# Reading a Protein Interface: A Binder for the Methyltransferase UbiE

The target is UbiE, a ubiquinone/menaquinone biosynthesis C-methyltransferase from Methanocorpusculaceae; the sequence shown may be only one domain of it. Enzymes of this family add a methyl group to quinone precursors.

The site poses a mixed chemical problem. Its core is a target strand, running roughly from Ser163 to Arg170, whose backbone can pair with a strand of the binder. Around it lie greasy side chains (Leu20, Leu21, Trp86, Val165, Trp167, Leu169) and charged ones: Arg150, Arg170, Lys117 and Lys172 are positive, Glu180 negative. A binder must satisfy the backbone, cover the grease and place its charges well, all at once.

Structures and binding effects here are both computed, the latter judged by a model's own score of the interface, and nothing has been measured.

Target sequence: MGWQADYQMRGPRWAGHAYLLPEISEDALILETGCGNGKTLRSLGQNAVGIDISSAAVQLAGPSALVGDVRHLPFKDSVFDIIFCWHVLGHLFFKERKTAADEMLRVLKPGGVLYFKDFSGNDFRYGKGTEVEPSSFLRGDGIVTHYFEREELISHFGPSDISVVSWDLRIKGVNNHREEILLSHKKNQY

The binder is a 65-residue minibinder. Its third strand pairs with the target strand through Asp45, Leu47, Tyr49 and Glu51. Helix 1 lays Phe10, Lys14 and Phe15 against Trp167 and its neighbors, while Asp33, Asp42, Asp45 and Glu51 face target arginines and lysines.

Starting binder sequence: MITEEFIKAFVKEKFGNDIKIEKVEKLSDNKFDVYFKTKEGDDADVLIYIENYVLVPPFLLPVKR

Predicted complex (target, then binder):
């Protein structure tokens, strides 16, 4: 047995899980777009700033978070060493996704890295609801969800490292296939 | 190489820190099957595929201090 319950209880909140992430310098200036109530933000260190459109979420996230719109970031050019954009762009329409990507690239330092994650077109929820633009679906909860492909991401961010992670959860004979597409983009020094 | 530690962290991120992982089975360099009990006591597994040439670690949860 190659695991123990003790390891599981020490999950991503412990130094042991640092092996699974790149070493993040204590000096790195980090932006988390779509920080919500600050769950991830609190784990990013003293130099992390969160931004979210929801003032209620920002109140819960604490003093490192600001109310703001990823399409109009309230920061100067070339401020951040690292930007996290996880499950943010999928709630925007195409022109807004392009605007947001341009804003994130603007505030990213030359040589800085942007990390993107959202659902791919192979996720089992693709196609559920009413298609309101290509690969974007409106569901009964009033939420629009867009599903991403490699070509679109390259059009937004330029040449990047792109990968796919999928998982099939199987309980009581039910199988749900989830798939995320991930991007790592290093901004050119010029 | 994707480690068993990474796979356990991945499963806890997706399904909660309080699940009890019973077994991690490596099917290939990119494919893992993880068996656990839900809070209700039901047997479950998750079959995970990760594209091996893309840097999975840079896309995982931030480091806890």
């Amino acid at each position: 047995m190659g695991w123990q319950a003790d390891y599981q209880m020490r999950g991503p909140r412990w130094a042991g899980h640092a092996y699974l992430l790149p070493e993040i310098s204590e000096d790195a200036l980090i932006l988390e777009t779509g920080c919500g109530n600050g769950k991830t933000l609190r784990s990013l260190g003293q130099n992390a700033v969160g931004i979210d459109i929801s003032s209620a979420a920002v109140q819960l996230a604490g003093p490192s978070a600001l109310v703001g719109d990823v399409r109009h970031l309230p920061f100067k050019d070339s401020v951040f060493d690292i930007i996290f954009c996880w499950h943010v762009l999928g709630h925007l329409f195409f022109k807004e996704r392009k605007t947001a990507a341009d804003e994130m690239l603007r505030v990213l330092k030359p040589g800085g890295v942007l990390y993107f994650k959202d659902f791919s077109g192979n996720d089992f929820r693709y196609g559920k609801g009413t298609e309101v633009e290509p690969s974007s679906f409106l569901r009964g909860d009033g939420i629009v969800t867009h599903y991403f492909e490699r070509e679109e991401l390259i059009s937004h961010f330029g040449p990047s490292d792109i990968s796919v992670v999928s998982w099939d959860l199987r309980i009581k004979g039910v199988n749900n296939h989830r798939e995320e597409i991930l991007l790592s983009h290093k901004k050119n020094q010029y | 190489m994707i480690t068993e530690e990474f796979i356990k962290a991945f499963v806890k991120e997706k399904f909660g820190n309080d699940i009890k992982i019973e077994k991690v089975e490596k099917l290939s360099d990119n494919k893992f099957d993880v068996y656990f009990k839900t809070k209700e006591g039901d047997d479950a597994d998750v079959l995970i595929y990760i594209e091996n040439y893309v840097l999975v670690p840079p896309f995982l949860l931030p480091v806890k201090r």

Each mutant below is built on the current lead, the best design so far, and compared with it.

## 1. Ile19 to Glu and Asp42 to Lys

Ile19 sits in a loop and Asp42 on strand 3. Together, these replacements probably make no difference to predicted binding, and the starting design remains the current lead.

Neither Ile19 nor Glu19 has a steady target contact. Asp42 packs against the target's Lys172 and forms a salt bridge with it; Lys42 still packs there, but now sets like charge beside like. That should cost something. Leu55 of the binder gains packing on the target's Asp161, Ile162 and Ser163 as the pose shifts, which may offset the loss.

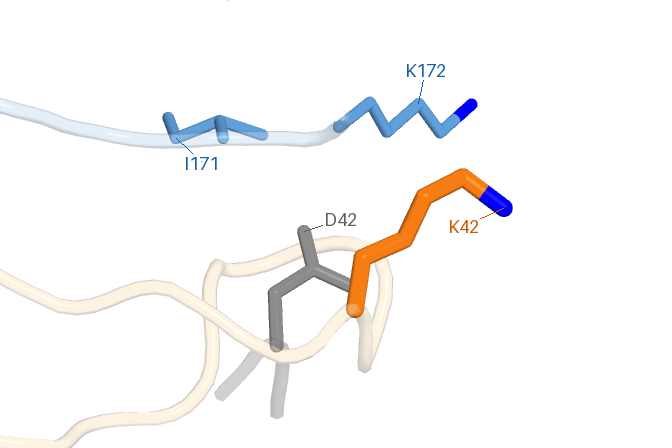
Asp42 to Lys near the target's Ile171 and Lys172, with the old side chain in gray, the new one in orange and target residues in blue. Each close-up shows one of several predicted models, with close polar atoms joined by dashes; the text counts only contacts that most of the models share.

## 2. Lys23 to Arg and Ile50 to Leu

Lys23 is on strand 1, away from the target; Ile50 is on strand 3, against it. Bottom line on this pair: poorer predicted binding, so the current lead stands.

Arg23 touches the target no more than Lys23 did. Leu50 still packs on the target's Val165, as Ile50 does. The two side chains are equally greasy but differently branched, so a slightly worse fit is possible, though the contacts themselves do not explain the result.

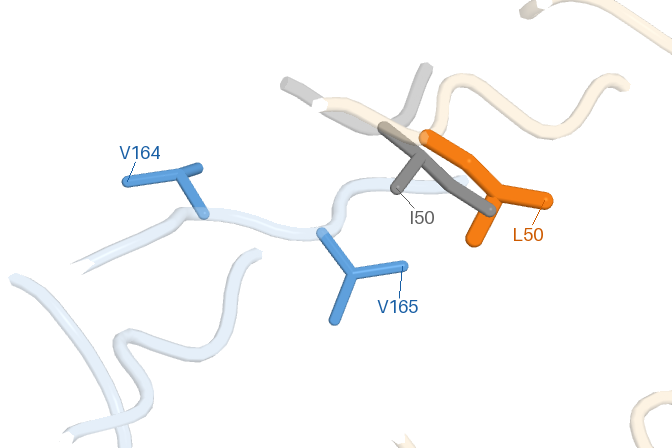
Ile50 to Leu beside the target's Val164 and Val165.

## 3. Leu60 to Pro

Leu60 lies in the loop after helix 2. Scored in the model, this mutant earns the verdict "inconsequential" for predicted binding, and it is not carried forward.

In the current lead, Leu60 only grazes the target's Trp86. Pro60 packs on Ser43 instead, in a shifted pose, and the backbone of the binder's Glu51 gains a hydrogen bond to Ser163. With so little contact at the outset, there is probably little for this replacement to lose.

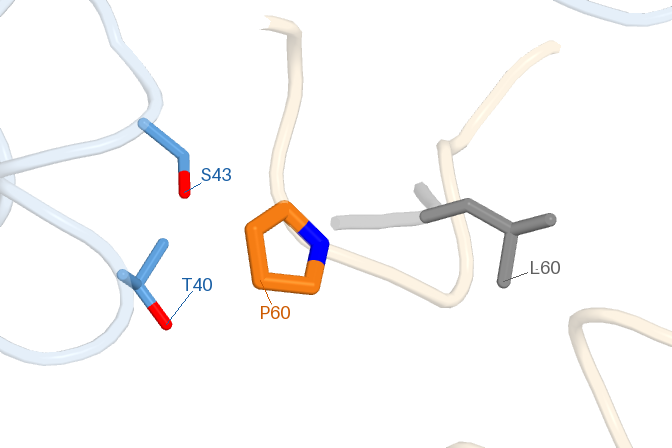
Leu60 to Pro near the target's Thr40 and Ser43, with the old binder laid onto the new pose.

## 4. Ile21 to Leu and Asp42 to Gly

Ile21 is on strand 1 and has no steady target contact, before or after. Asp42 returns, this time losing its side chain altogether. For this mutant, predicted target affinity is lower than for the current lead, which is kept.

Gly42 gives up both the packing on the target's Lys172 and the salt bridge with it. Lys42, in the first mutant, lost the favorable charge but kept the packing. One inference fits both results: some side chain reaching Lys172 may matter more than its charge. Leu21 came along too, however, so the cause is not isolated.

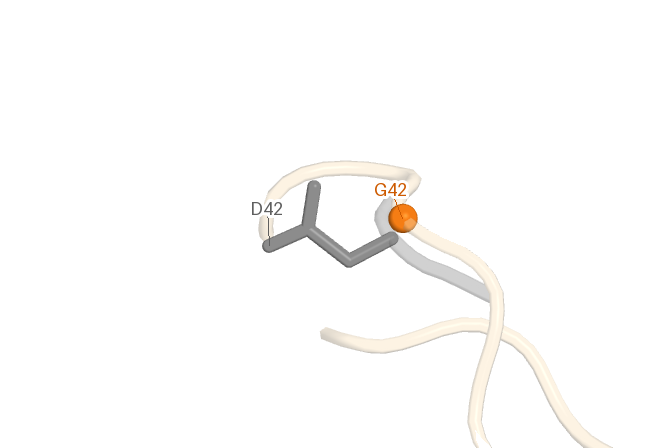
Asp42 to Gly, with the old binder laid onto the new pose; no target residue is close enough to be drawn.

## 5. Lys14 to Ile and Asp45 to Glu

Lys14 is on helix 1, and Asp45 is on strand 3, at the target's Arg170. Making both replacements probably impairs predicted binding, and the current lead is unchanged.

Lys14 packs on the target's Trp167 and forms a salt bridge with Glu180, although Lys117 sits uncomfortably close. Ile14 keeps only the packing. Glu45 keeps the backbone pairing and the salt bridge with Arg170 but loses its packing there. Elsewhere, Phe15 comes off Trp167 and Asp33 loses its own salt bridge with Arg170. Lost charge pairing is a likely contributor, but the two replacements cannot be separated.

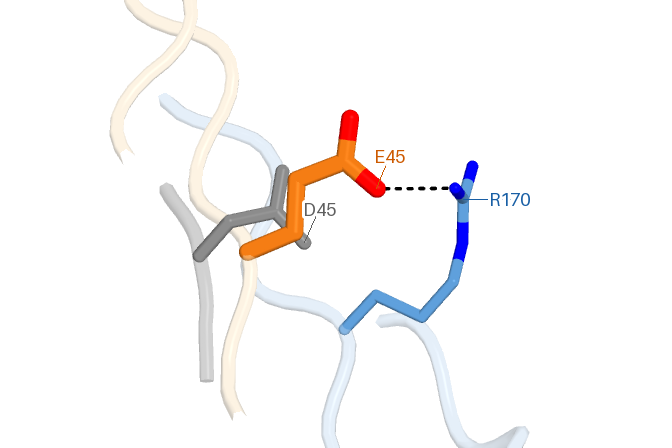
Asp45 to Glu at the target's Arg170.

## 6. Phe6 to Gln and Asn17 to Asp

Phe6 is on helix 1 and Asn17 in the loop that follows; neither has a steady target contact. Bottom line on the pair: predicted binding is unaffected, and the current lead stays.

Gln6 makes no steady contact either, and Asp17 merely brushes the target's Trp14. The pose shifts, and the binder's Asn52 now packs on Ser163. Replacements at positions that do little at the interface would be expected to change little.

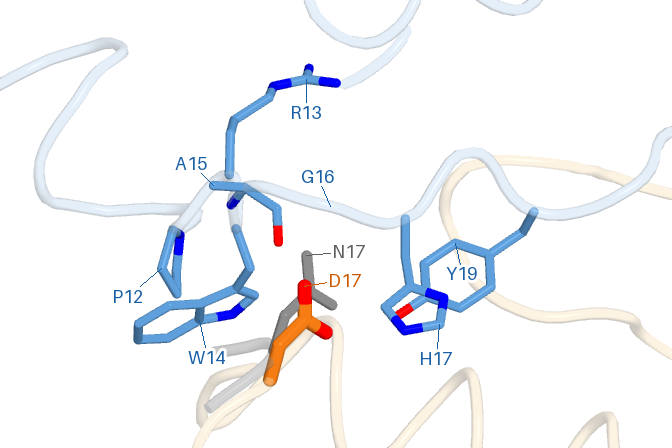
Asn17 to Asp near the target stretch from Pro12 to His17, with Tyr19.

## 7. Lys23 to Asn and Leu47 to Arg

Lys23 again lies off the interface, while Leu47 is on the pairing strand. The model's verdict on this mutant is detrimental to predicted binding, and it is set aside.

Arg47 keeps the backbone pairing with the target's Asp168, as expected of a bond that does not depend on the side chain. Tyr49 gains a hydrogen bond to Asp168, but Asp33 loses its salt bridge with Arg170. That loss may contribute, though neither replacement can be blamed alone.

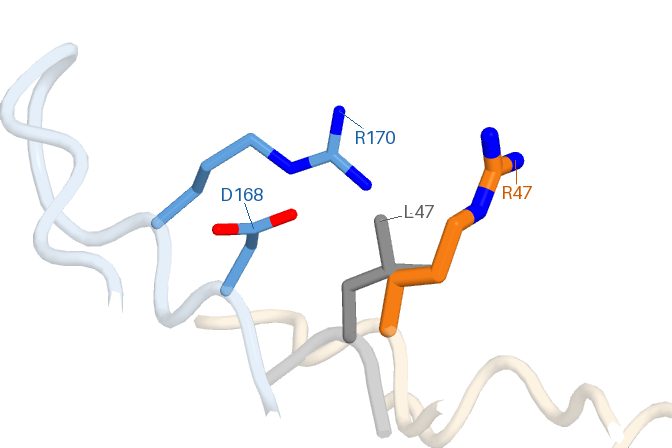
Leu47 to Arg near the target's Asp168 and Arg170.

## 8. Pro57 to Arg

Pro57 is on helix 2, where it packs on the target's Leu21. Predicted target affinity for this mutant is higher than for the current lead, so Arg57 is carried forward.

The contacts do not explain the gain. Arg57 only skims Leu21, where Pro57 packed against it, and the pose shifts without any new contact to credit. Because this is a single replacement, the predicted benefit does belong to it, even if its origin stays unclear.

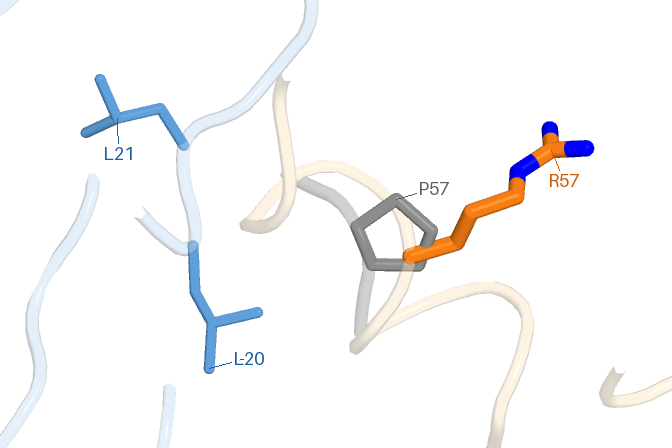
Pro57 to Arg near the target's Leu20 and Leu21.

## 9. Glu51 to His and Leu60 to Met

Glu51 sits in the loop at the end of strand 3; Leu60, in the new lead, packs on the target's Leu20. Together these replacements probably impair predicted binding, and the lead with Arg57 is retained.

Glu51 does several jobs: a salt bridge with Arg150, backbone pairing with Val164, a side-chain hydrogen bond to the backbone of Val164, and packing there. His51 keeps the pairing and packing but loses the other two. Met60 trades its place on Leu20 for a glancing touch on Pro22. Losing a negative charge opposite Arg150 is a plausible cost, but Met60 may share the blame.

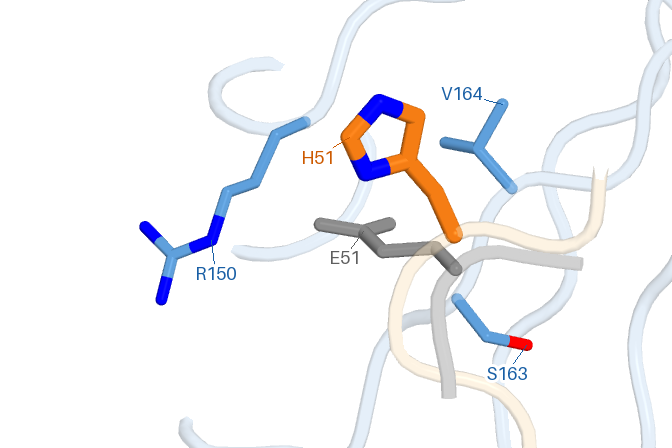
Glu51 to His among the target's Arg150, Ser163 and Val164.

## 10. Asn52 to Asp and Pro58 to Gln

Asn52 is in the loop before helix 2, and Pro58 is on that helix, packed on the target's Pro22. Bottom line on this pair: improved predicted binding, and both replacements enter the current lead.

Asp52 keeps the backbone hydrogen bond to Ser163. Gln58 leaves Pro22 and instead packs on Tyr115 and hydrogen-bonds with it, a reasonable match for a polar side chain beside a hydroxyl-bearing ring. Glu51 also gains a hydrogen bond to Ser163, Leu55 packs on Leu182 and Phe59 on Phe116, while Ile50 loses its packing on Val165. The credit remains shared.

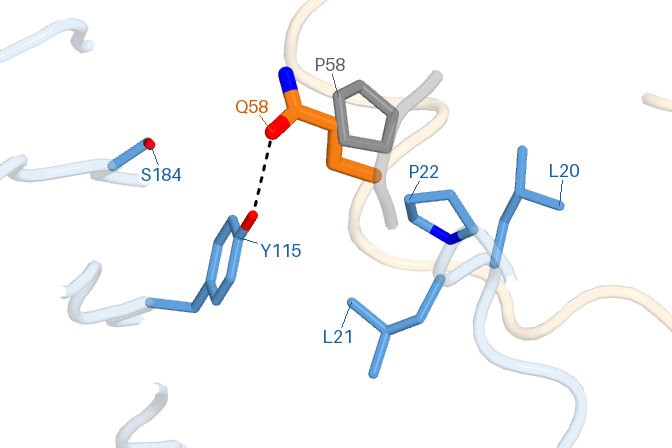
Pro58 to Gln near the target's Leu20, Leu21, Pro22, Tyr115 and Ser184.

## 11. Glu13 to Asp and Val63 to Leu

Glu13, on helix 1, just reaches the target's Lys117. Val63, in the C-terminal loop, lightly touches Pro12 and Ala18. The model's verdict is inconsequential for predicted binding, and the current lead is unchanged.

Asp13 is one carbon shorter and has no steady contact. The larger Leu63 packs on Ala18. A small loss and a small gain may simply balance.

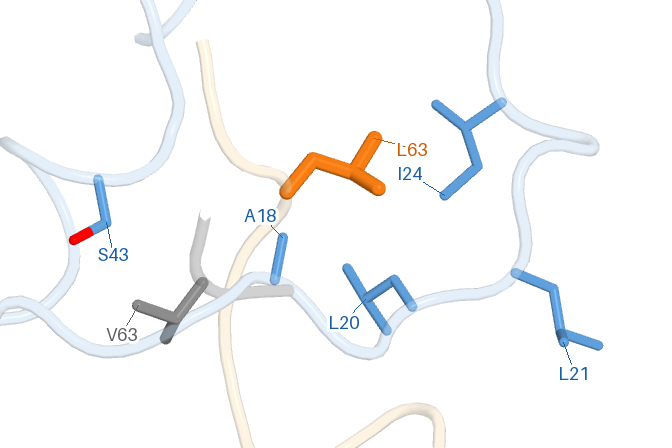
Val63 to Leu near the target's Ala18, Leu20, Leu21, Ile24 and Ser43, with the old binder laid onto the new pose.

## 12. Tyr49 to Trp and Ile50 to Asn

Both residues are on strand 3, at the heart of the pairing. Predicted target affinity for this mutant is far lower than for the current lead, which is kept.

Trp49 keeps the backbone pairing with the target's Ser166 and adds packing on Ser166, Trp167, Asp168 and His177. Asn50 swaps a light touch on Val164 and Val165 for a side-chain hydrogen bond to the backbone of Val164. Yet Glu51 loses its backbone pairing with Val164 and its hydrogen bond to Ser163, and Phe15 leaves Trp167. The disturbed pairing may outweigh the added packing, but this mutant cannot say which replacement is responsible.

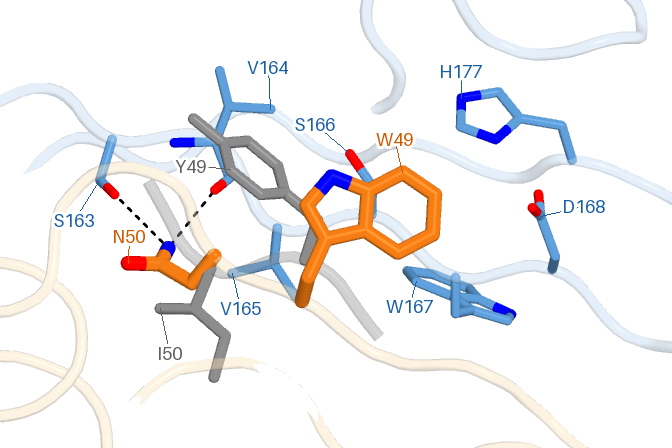
Tyr49 to Trp and Ile50 to Asn along the target strand from Ser163 to Asp168, with His177.

## 13. Tyr49 to Trp alone

Here Ile50 stays and only Tyr49 changes. On its own, this replacement probably impairs predicted binding, and by a large margin; the current lead stands.

Trp49 again keeps the backbone pairing with the target's Ser166, this time without steady new packing, and Phe59 loses its contact with Phe116. That is a small change for so large a predicted penalty. Tryptophan's greater bulk may suit this spot poorly, but the contacts do not settle the matter. They do show that an intact backbone bond does not guarantee a good score.

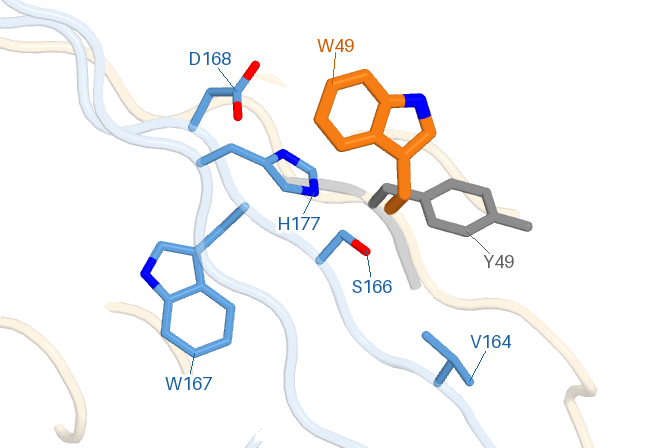
Tyr49 to Trp near the target's Val164, Ser166, Trp167, Asp168 and His177.

## 14. Lys12 to Arg and Glu13 to Asp

These neighbors sit on helix 1. Lys12 has no steady target contact, and Glu13 only grazes Lys117. Bottom line on the pair: improved predicted binding, and both join the current lead.

Arg12 now packs on the target's Tyr19. Asp13 packs there too and forms a salt bridge with Lys39, a natural match of opposite charges. With the shifted pose, Ala9 and Phe10 pack on Leu20, and Asn17 hydrogen-bonds with Tyr19. In exchange, Phe15 leaves Trp167, and Leu55 leaves Ile162 and Leu182. Asp13 brought no predicted gain alongside Leu63, so its value may depend on the company or the pose.

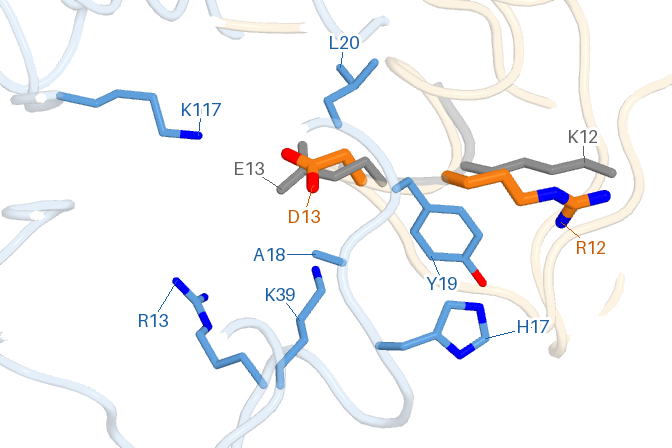
Lys12 to Arg and Glu13 to Asp near the target's His17, Tyr19, Leu20, Lys39 and Lys117.

## 15. Ile48 to Met and Leu60 to Phe

Ile48, on strand 3, lightly touches the target's Ser166 and Trp167; Leu60 packs on Leu20 and Trp86. The model's verdict is strongly detrimental to predicted binding, and neither replacement is kept.

Met48 touches the same residues just as lightly. Phe60 stays on Trp86 and adds Leu182 but loses Leu20, while Leu55 gains Ile162. The contacts look largely traded rather than lost, so they do not account for so large a drop. A bulky ring may crowd this loop, but that is only a guess, and Met48 is not cleared.

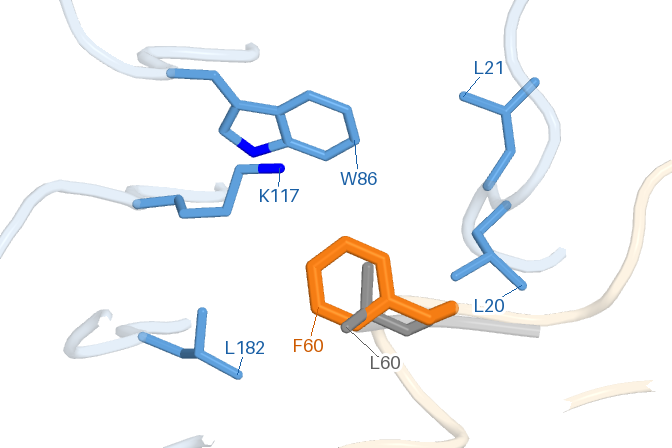
Leu60 to Phe near the target's Leu20, Leu21, Trp86, Lys117 and Leu182.

## 16. Leu55 to Ile and Pro62 to Met

Leu55 is on helix 2, packed on the target's Asp161 and Ser163; Pro62, in the C-terminal loop, packs on Leu20. Predicted target affinity for this mutant is similar to that of the current lead, which stays in place.

Ile55 keeps both of its contacts. Met62 gives up Leu20 but pairs with Tyr19 through its backbone. Phe15, Gln58 and Phe59 gain packing on Trp167, Tyr115 and Trp86, while Phe10 loses Leu20 and both Arg12 and Asn17 lose Tyr19. Gains and losses appear to cancel.

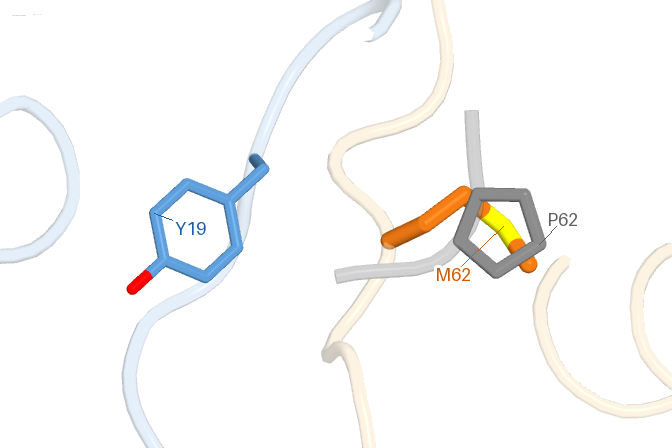
Pro62 to Met near the target's Tyr19, with the old binder laid onto the new pose.

## The design that emerges

The best design overall is the mutant with Arg12 and Asp13, which also carries Asp52, Arg57 and Gln58 from earlier steps. Its predicted binding is far better than that of the starting design, and the model is confident in its interface.

Final binder sequence: MITEEFIKAFVRDKFGNDIKIEKVEKLSDNKFDVYFKTKEGDDADVLIYIEDYVLVRQFLLPVKR

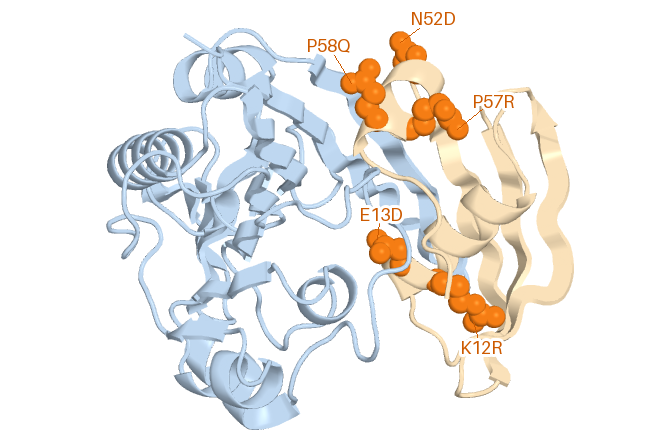
The whole final complex, with the target in pale blue, the binder in pale orange and the side chains that differ from the start as orange spheres.

## What this target wants from a binder

The predictions favor a binder strand that pairs with the target from Val164 to Arg170, with side chains that leave the pairing undisturbed. Tyr49 is the clearest case: Trp there is predicted to be much worse even alone. At Ile50, both Leu and Asn appeared in poorer mutants, and at Leu47 so did Arg, always with a partner, so keeping these greasy residues is the cautious choice.

Around the strand, the predictions favor acids facing the target's basic residues: Asp33 and Asp45 at Arg170, Glu51 at Arg150, and Asp13 at Lys39. Lys14 does the reverse job at Glu180. Replacing Lys14 and Asp45 together, or Glu51 along with Leu60, is predicted to hurt. Position 42 is more forgiving: Lys was tolerated, whereas Gly, in a different pair, was not.

Greasy side chains belong over Leu20, Val165, Trp167 and Leu169, where Phe10 and Phe15 sit. Leu60 is best left alone: Pro was neutral in the starting design, while Met and Phe came with losses in mixed mutants. At the rim, polar side chains can pay: Arg57 by itself, Gln58 together with Asp52, and Arg12 together with Asp13.

What to avoid, on these predictions, is extra bulk at Tyr49, removal of well-matched charges, and the assumption that more contacts mean better binding. Arg57 gained while touching less, and Trp49 failed even when it touched more.